Biochemist: A proline sits in a loop of our target, a CHAP domain-containing protein from Pseudomonadota, right where a nanobody is modelled to meet it.

The target sequence is: MVNVDEFADELRANAGKISQRQCATYVRKALAAGGANTDAHPAEAKNYGSLLARNGYSIVPIDEPERFIPKKGDIVVFQPAKGGNKAGHIQGYDGKNWVSDFVQTGFWPGPVYRRERPSYVVYRP

The starting nanobody is: QVQLQESGGGLVQAGGSLRLSCAASGSISSFLAVGWYRQAPGKQREFVAISIYGQPAYAGSVKGRFTISRDNAKNTVYLQMNSLEPEDTAVYYCNVYDRTRQYWGQGTQVTVSA

Backbone model:
Amino acid sequence: MVNVDEFADELRANAGKISQRQCATYVRKALAAGGANTDAHPAEAKNYGSLLARNGYSIVPIDEPERFIPKKGDIVVFQPAKGGNKAGHIQGYDGKNWVSDFVQTGFWPGPVYRRERPSYVVYRP
Amino acid sequence: QVQLQESGGGLVQAGGSLRLSCAASGSISSFLAVGWYRQAPGKQREFVAISIYGQPAYAGSVKGRFTISRDNAKNTVYLQMNSLEPEDTAVYYCNVYDRTRQYWGQGTQVTVSA
């Protein structure tokens, strides 16, 4: 069972001001801080769904991301956006913001993702 | 809207194998995740296996023994269960996810005798 407070605290404490293209590393360290087993983790963010599932995360169906009300500890895994990072993206909700290797302004990690709206899945511990 | 029907359960001796099937009334190629859960008497429903964007994950208790798969042409999700143990005795439920909705089957009983 992942501790959402420990996850959120670690995630927020490490986040930088801008993307460092290391979203998976940062979220994984926060997962580990929350007690997740991150052994044999995927290399790329887009593949993290399996790690989350085996750590007890459930999929949360959502209609519109702009109207979704997240809970602390929620995680979103994005498939790659055209023109963006080929590894995709992963982010966690710290109770106030979506956070990856940086504090995001919203659900979409940046303009490319907001425009292209690639496939994603929301996970909840 | 989507209906799921599990089959392939039954009685099997420990060490045996079963393959569960989950037939869907519509195309399953659009589902982002397909999975299997189980519930033993007196216990909460627990995760068994899931395939998310075609990438499988398993509960620790079944890893190496169970394999999830799907056949999009037949609109069917499978769970191959090998080296069955009495502790695997449960009702097994198929589950699929299309981003906005989850659908559940009615369940199929698996009973593993010592």

Numbering runs sequentially along each chain. How do they fit together?

Structural biologist: Every structure and binding change here is a computational prediction, not an observation. The nanobody's CDR3 covers that proline, the target's Pro61, along with Ile59 and Val121. Its CDR2 reaches from the target's Asn47 and Ser50 to Gln79, Ser119 and Tyr123. Each mutant is compared with the template, the best design up to that point.

Biochemist: What does L32I do, in the nanobody's CDR1?

Structural biologist: It is superior by the score and becomes the template. Leu32 grazes the target's Ser119, Tyr120 and Val121, while Ile32 grazes only Ser119 and Val121. Those contacts don't explain the gain.

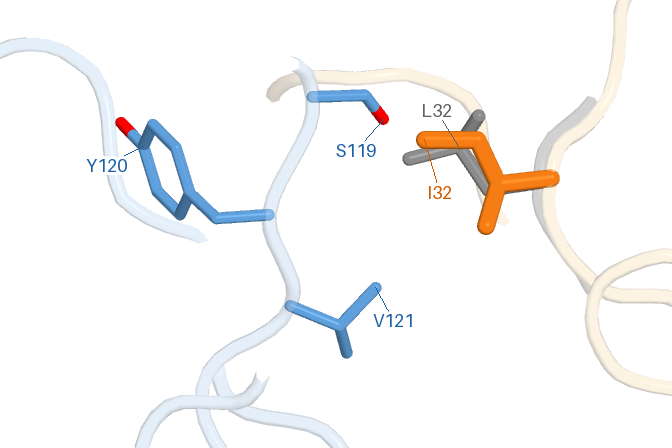
L32I beside the target's Ser119, Tyr120 and Val121, with the old side chain gray, the new one orange and target residues blue. Only one of the repeated predictions is pictured each time, with dashes for its possible hydrogen bonds; the text counts only contacts that most of the models share.

Biochemist: And Q55P/Y97L?

Structural biologist: A large predicted loss. In CDR2, Pro55 trades glutamine's hydrogen bond to the target's Asn47 for a backbone bond to Ser50. In CDR3, Leu97 keeps tyrosine's contacts with Ile59 and Val121 but misses Pro61. The binder's Tyr53 also loses its hydrogen bond to the target's Ser119, so several causes are possible.

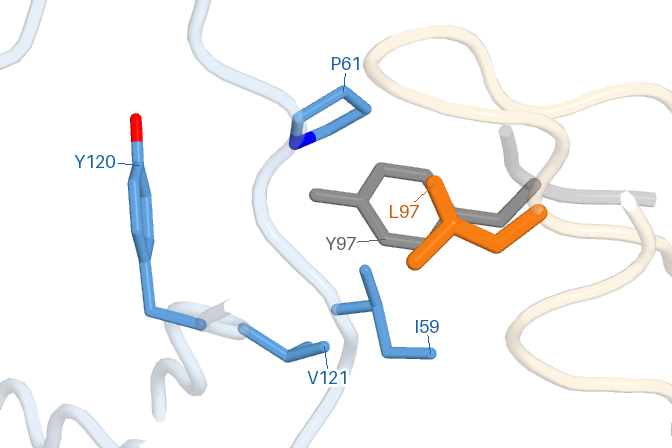
Y97L with the target's Ile59, Pro61, Tyr120 and Val121.

Biochemist: What about Y53D/Y97N?

Structural biologist: That mutant is far inferior by the score, and the model cannot place it reliably. Tyr53 in CDR2 normally rests against the target's Gln79 and Val121, and Tyr97 covers a hydrophobic patch. Small polar residues probably replace those rings poorly, though neither mutation is isolated.

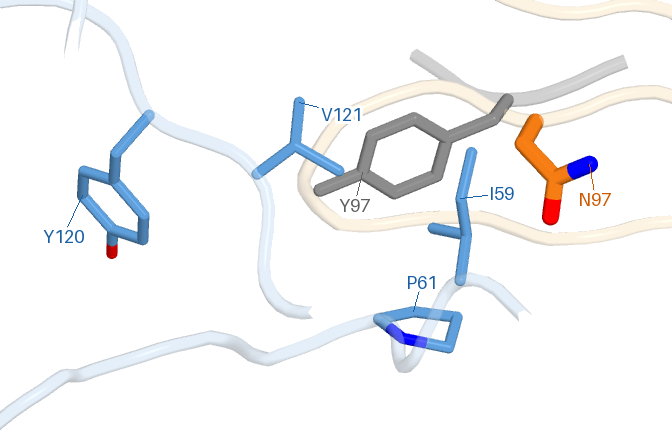
Y97N with the target's Ile59, Pro61, Tyr120 and Val121.

Biochemist: How does I32N/R99L fare?

Structural biologist: The predicted loss is large. Asn32 only skims the target's Tyr120 and Val121. In CDR3, where the template's Arg99 just brushes Ile62, Leu99 makes a backbone hydrogen bond to it and leans on Ser119 and Tyr120. But Tyr53 loses its bond to Ser119, which may outweigh those additions.

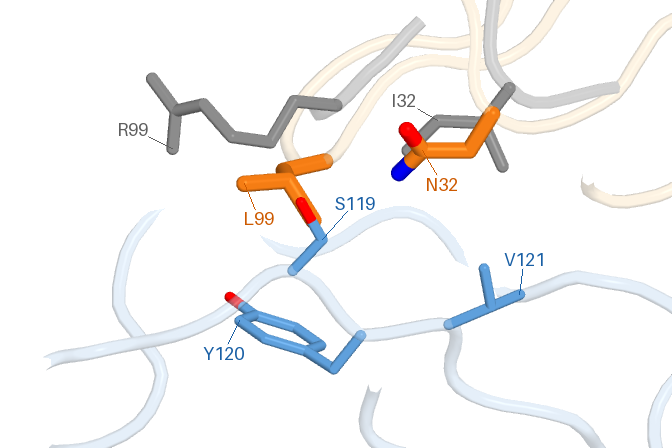
I32N/R99L near the target's Ser119, Tyr120 and Val121.

Biochemist: Suppose we take Y53S alone.

Structural biologist: By the score it is far inferior. Ser53 has no lasting contact with the target. It retains a hydroxyl, but presumably is too short to bring it to Ser119 or to cover Gln79 and Val121.

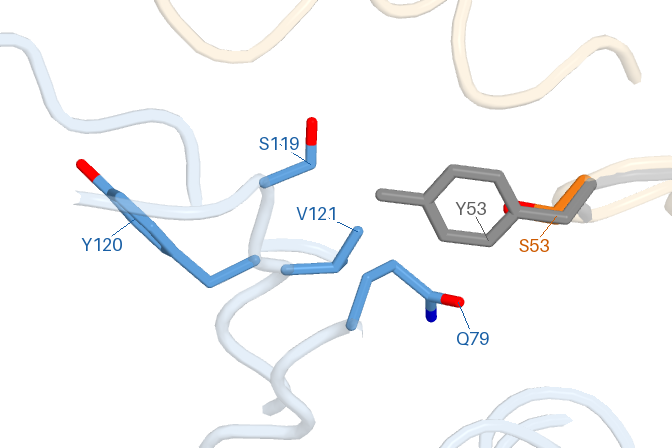
Y53S with the target's Gln79, Ser119, Tyr120 and Val121.

Biochemist: What happens with A33G, in CDR1?

Structural biologist: It brings a large predicted loss. Alanine's light touch on the target's Ile59 disappears, while the binder's Arg99 gains hydrogen bonds to Ile62 and Tyr120. The contacts hardly account for the result. Perhaps glycine leaves a cavity or loosens the loop.

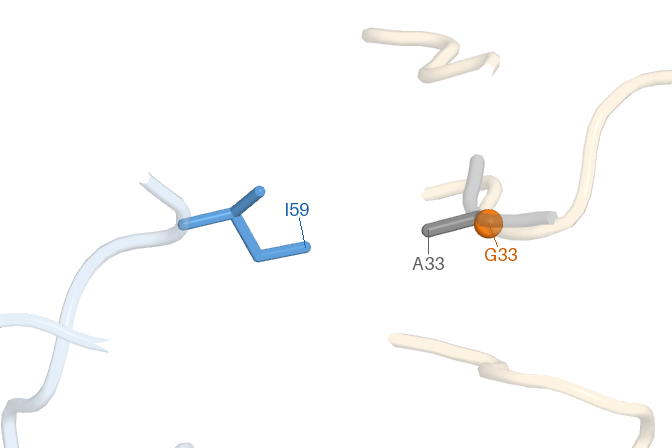
A33G beside the target's Ile59.

Biochemist: And Y53F?

Structural biologist: This one is far inferior by the score. Phe53 lies against the target's Gln79, Ser119 and Val121, but has no hydroxyl for the hydrogen bond to Ser119. Together with the serine result, that suggests the position needs both reach and a polar tip.

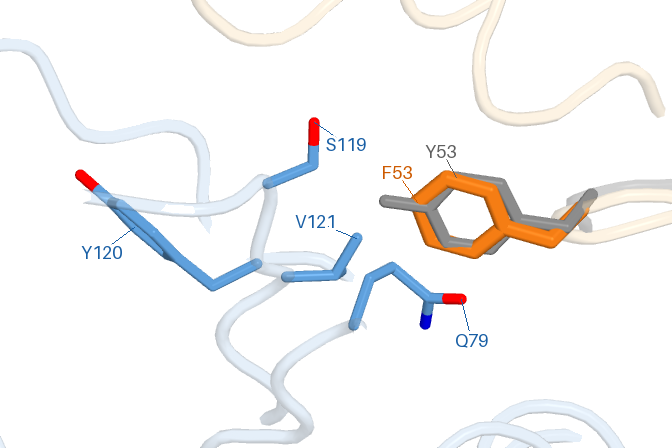
Y53F with the target's Gln79, Ser119, Tyr120 and Val121.

Biochemist: Where does P56T/Y97I come out?

Structural biologist: At a large predicted loss. Thr56 in CDR2 gives up proline's slight contact with the target's Ser50, and Ile97 reaches Ile59 and Pro61 but not Val121. Tyr53's hydrogen bond moves from Ser119 to the Tyr120 backbone. Like leucine, isoleucine covers only part of the patch, although the lost proline could matter too.

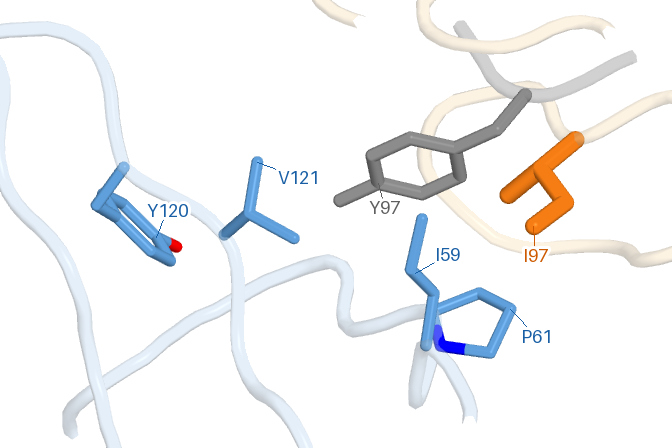
Y97I with the target's Ile59, Pro61, Tyr120 and Val121.

Biochemist: What does Q55I/T100K give?

Structural biologist: A predicted gain, and both mutations join L32I in the template. Ile55 gives up the hydrogen bond to the target's Asn47 but nestles against Asn47 and Ser50, with a backbone bond to Ser50. In CDR3, Lys100 keeps threonine's contact with the target's Asp63 and adds a salt bridge. Either could be responsible.

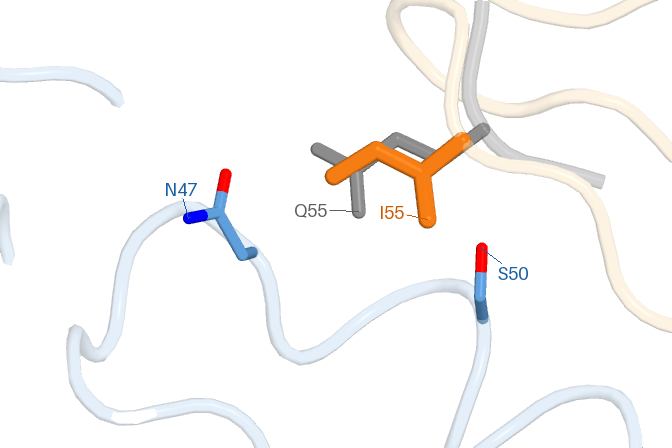
Q55I with the target's Asn47 and Ser50.

Biochemist: How about I55E/Y58Q?

Structural biologist: It is inferior by the score. Glu55 makes only glancing contact with the target's Asn47 and Ser50, and the backbone bond is gone. Gln58 in CDR2 brushes Arg54 much as tyrosine does. The looser fit at 55 seems the likelier cause, perhaps because a charged side chain prefers water.

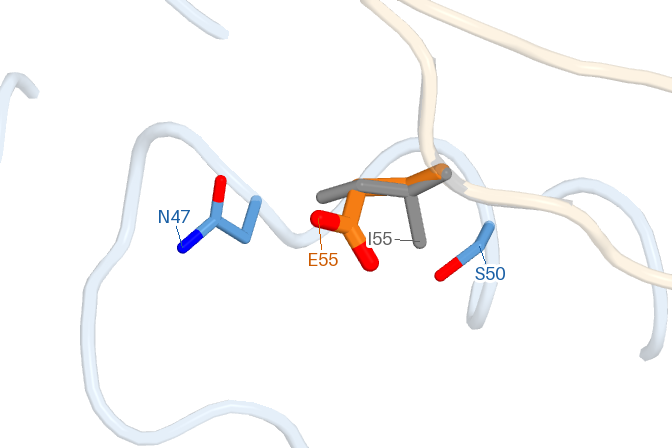
I55E with the target's Asn47 and Ser50.

Biochemist: And Y97F/R99G?

Structural biologist: The score rates it superior, so both mutations enter the template. Phe97 spans the target's Ile59, Pro61 and Val121 as tyrosine does, suggesting that the hydroxyl is dispensable here. Gly99 drops arginine's faint contact with Ile62. Tyr53 also leaves Val121, and Lys100 loses its salt bridge, so the contacts don't explain the gain. A more hydrophobic ring or a freer loop might.

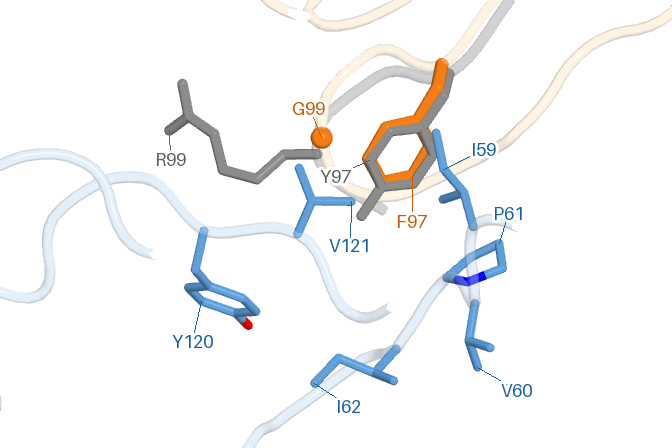
Y97F/R99G with the target's Ile59, Pro61, Ile62 and Val121.

Biochemist: What comes of I52L/Y53R?

Structural biologist: A predicted loss. Leu52 in CDR2 sits against the target's Gly49 and Tyr123 just as isoleucine does, and Arg53 preserves both the Gln79 contact and the bond to Ser119. With the same partners, the cause is unclear. Still, the loss is milder than in the other position 53 mutants so far, which fits a role for that bond.

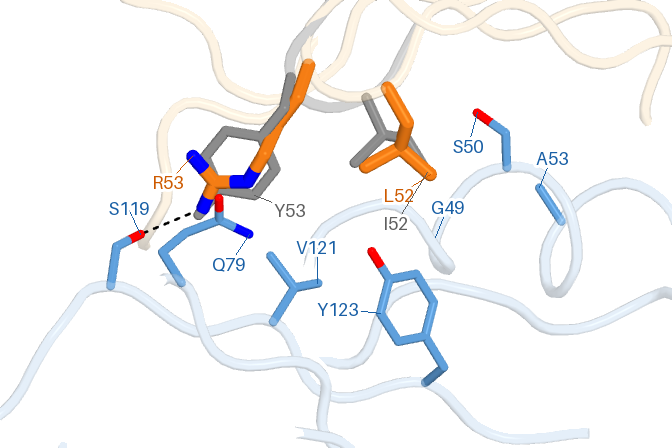
I52L/Y53R with the target's Gly49, Gln79, Ser119 and Tyr123.

Biochemist: What about K100G?

Structural biologist: The score is essentially unchanged, and the template keeps lysine. Lys100 by now only skirts the target's Pro61, Ile62 and Asp63, and glycine still skirts the first two. This side chain appears to contribute little in the current template.

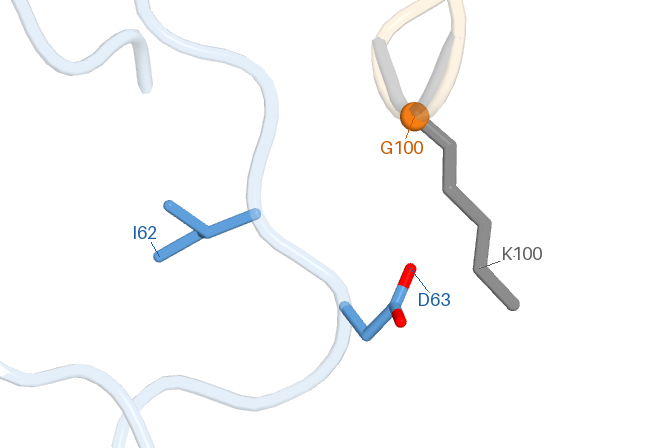
K100G near the target's Ile62 and Asp63.

Biochemist: How does Y53F/A57P do?

Structural biologist: It shows a large predicted loss. Phe53 again lacks the bond to the target's Ser119. Pro57 in CDR2 loses alanine's contact with Ser50, and Ile55 loses its hold on Ser50 as well. Proline may distort that stretch, but Y53F is costly even alone.

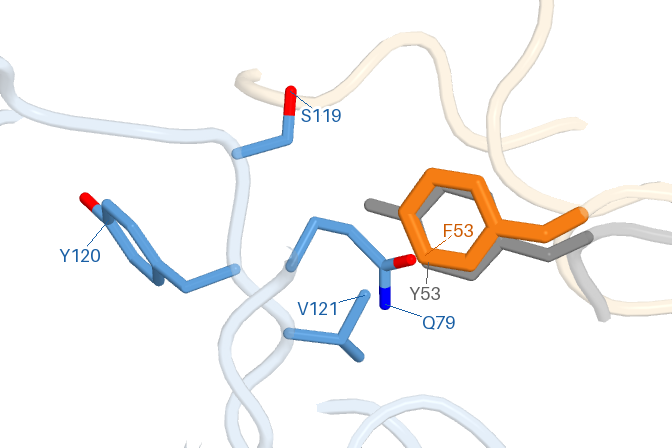
Y53F with the target's Gln79, Ser119, Tyr120 and Val121.

Biochemist: And I50L/Y53K?

Structural biologist: It ranks far inferior by the score. Leu50 in CDR2 grazes the target's Ala53 and Ile59, as isoleucine does. Lys53 reaches Gln79 but makes no bond to Ser119, and the nanobody shifts on the target. Length and a polar tip seem insufficient without the right geometry, though Leu50 may share the blame.

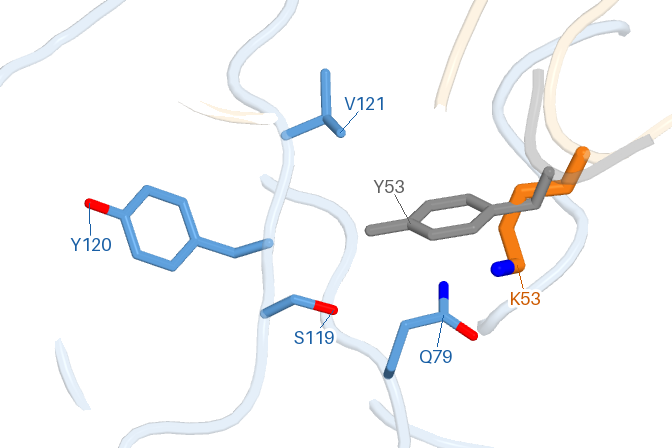
Y53K with the target's Gln79, Ser119, Tyr120 and Val121.

Biochemist: What does A57Y do?

Structural biologist: The result is a large predicted loss, with no trustworthy placement of the nanobody. Ala57 fits against Ser50 in a helix of the target, and there is probably no room for a tyrosine ring.

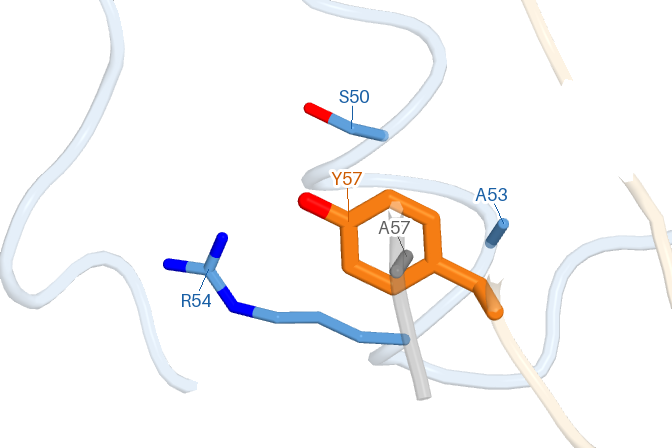
A57Y with the target's Ser50, Ala53 and Arg54.

Biochemist: Which design is best overall?

Structural biologist: The one carrying L32I/Q55I/Y97F/R99G/T100K. It is far superior to the start by the score, and its interface is predicted with confidence.

Its sequence is: QVQLQESGGGLVQAGGSLRLSCAASGSISSFIAVGWYRQAPGKQREFVAISIYGIPAYAGSVKGRFTISRDNAKNTVYLQMNSLEPEDTAVYYCNVFDGKRQYWGQGTQVTVSA

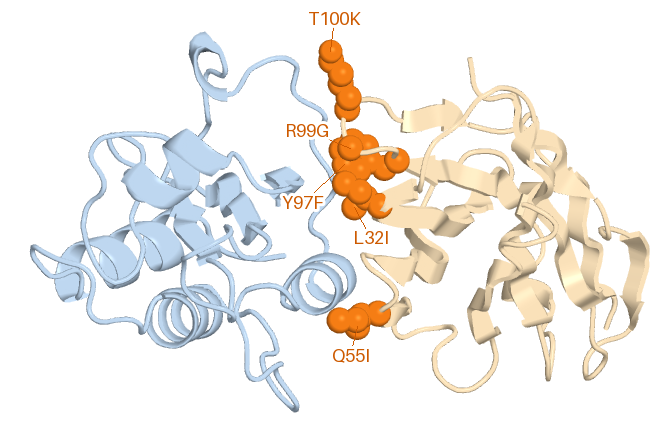
The whole final complex, with the target pale blue, the binder pale orange and side chains that differ from the start as orange spheres.

Biochemist: So what does this target want from a binder?

Structural biologist: The predictions favor tyrosine at binder position 53, lying against the target's Gln79 and hydrogen bonding to Ser119. They favor an aromatic ring at 97, broad enough to span Ile59, Pro61 and Val121. At the target's Asn47 and Ser50, they lean toward isoleucine at 55, with a small alanine at 57.

Around these, the binder's Ile52 meets Gly49 and Tyr123, its framework Phe47 meets Ala53, and its Gln102 meets Pro61. Isoleucine is preferred to leucine at 32, while glycine is tolerated at 99 and 100.

The predictions argue against removing the hydroxyl or ring at 53, adding bulk at 57, or putting glycine at 33. Less certainly, since these come with other mutations, they disfavor nonaromatic residues at 97, glutamate at 55 and proline at 57. Extra contacts elsewhere do not appear to make up for disturbing this core.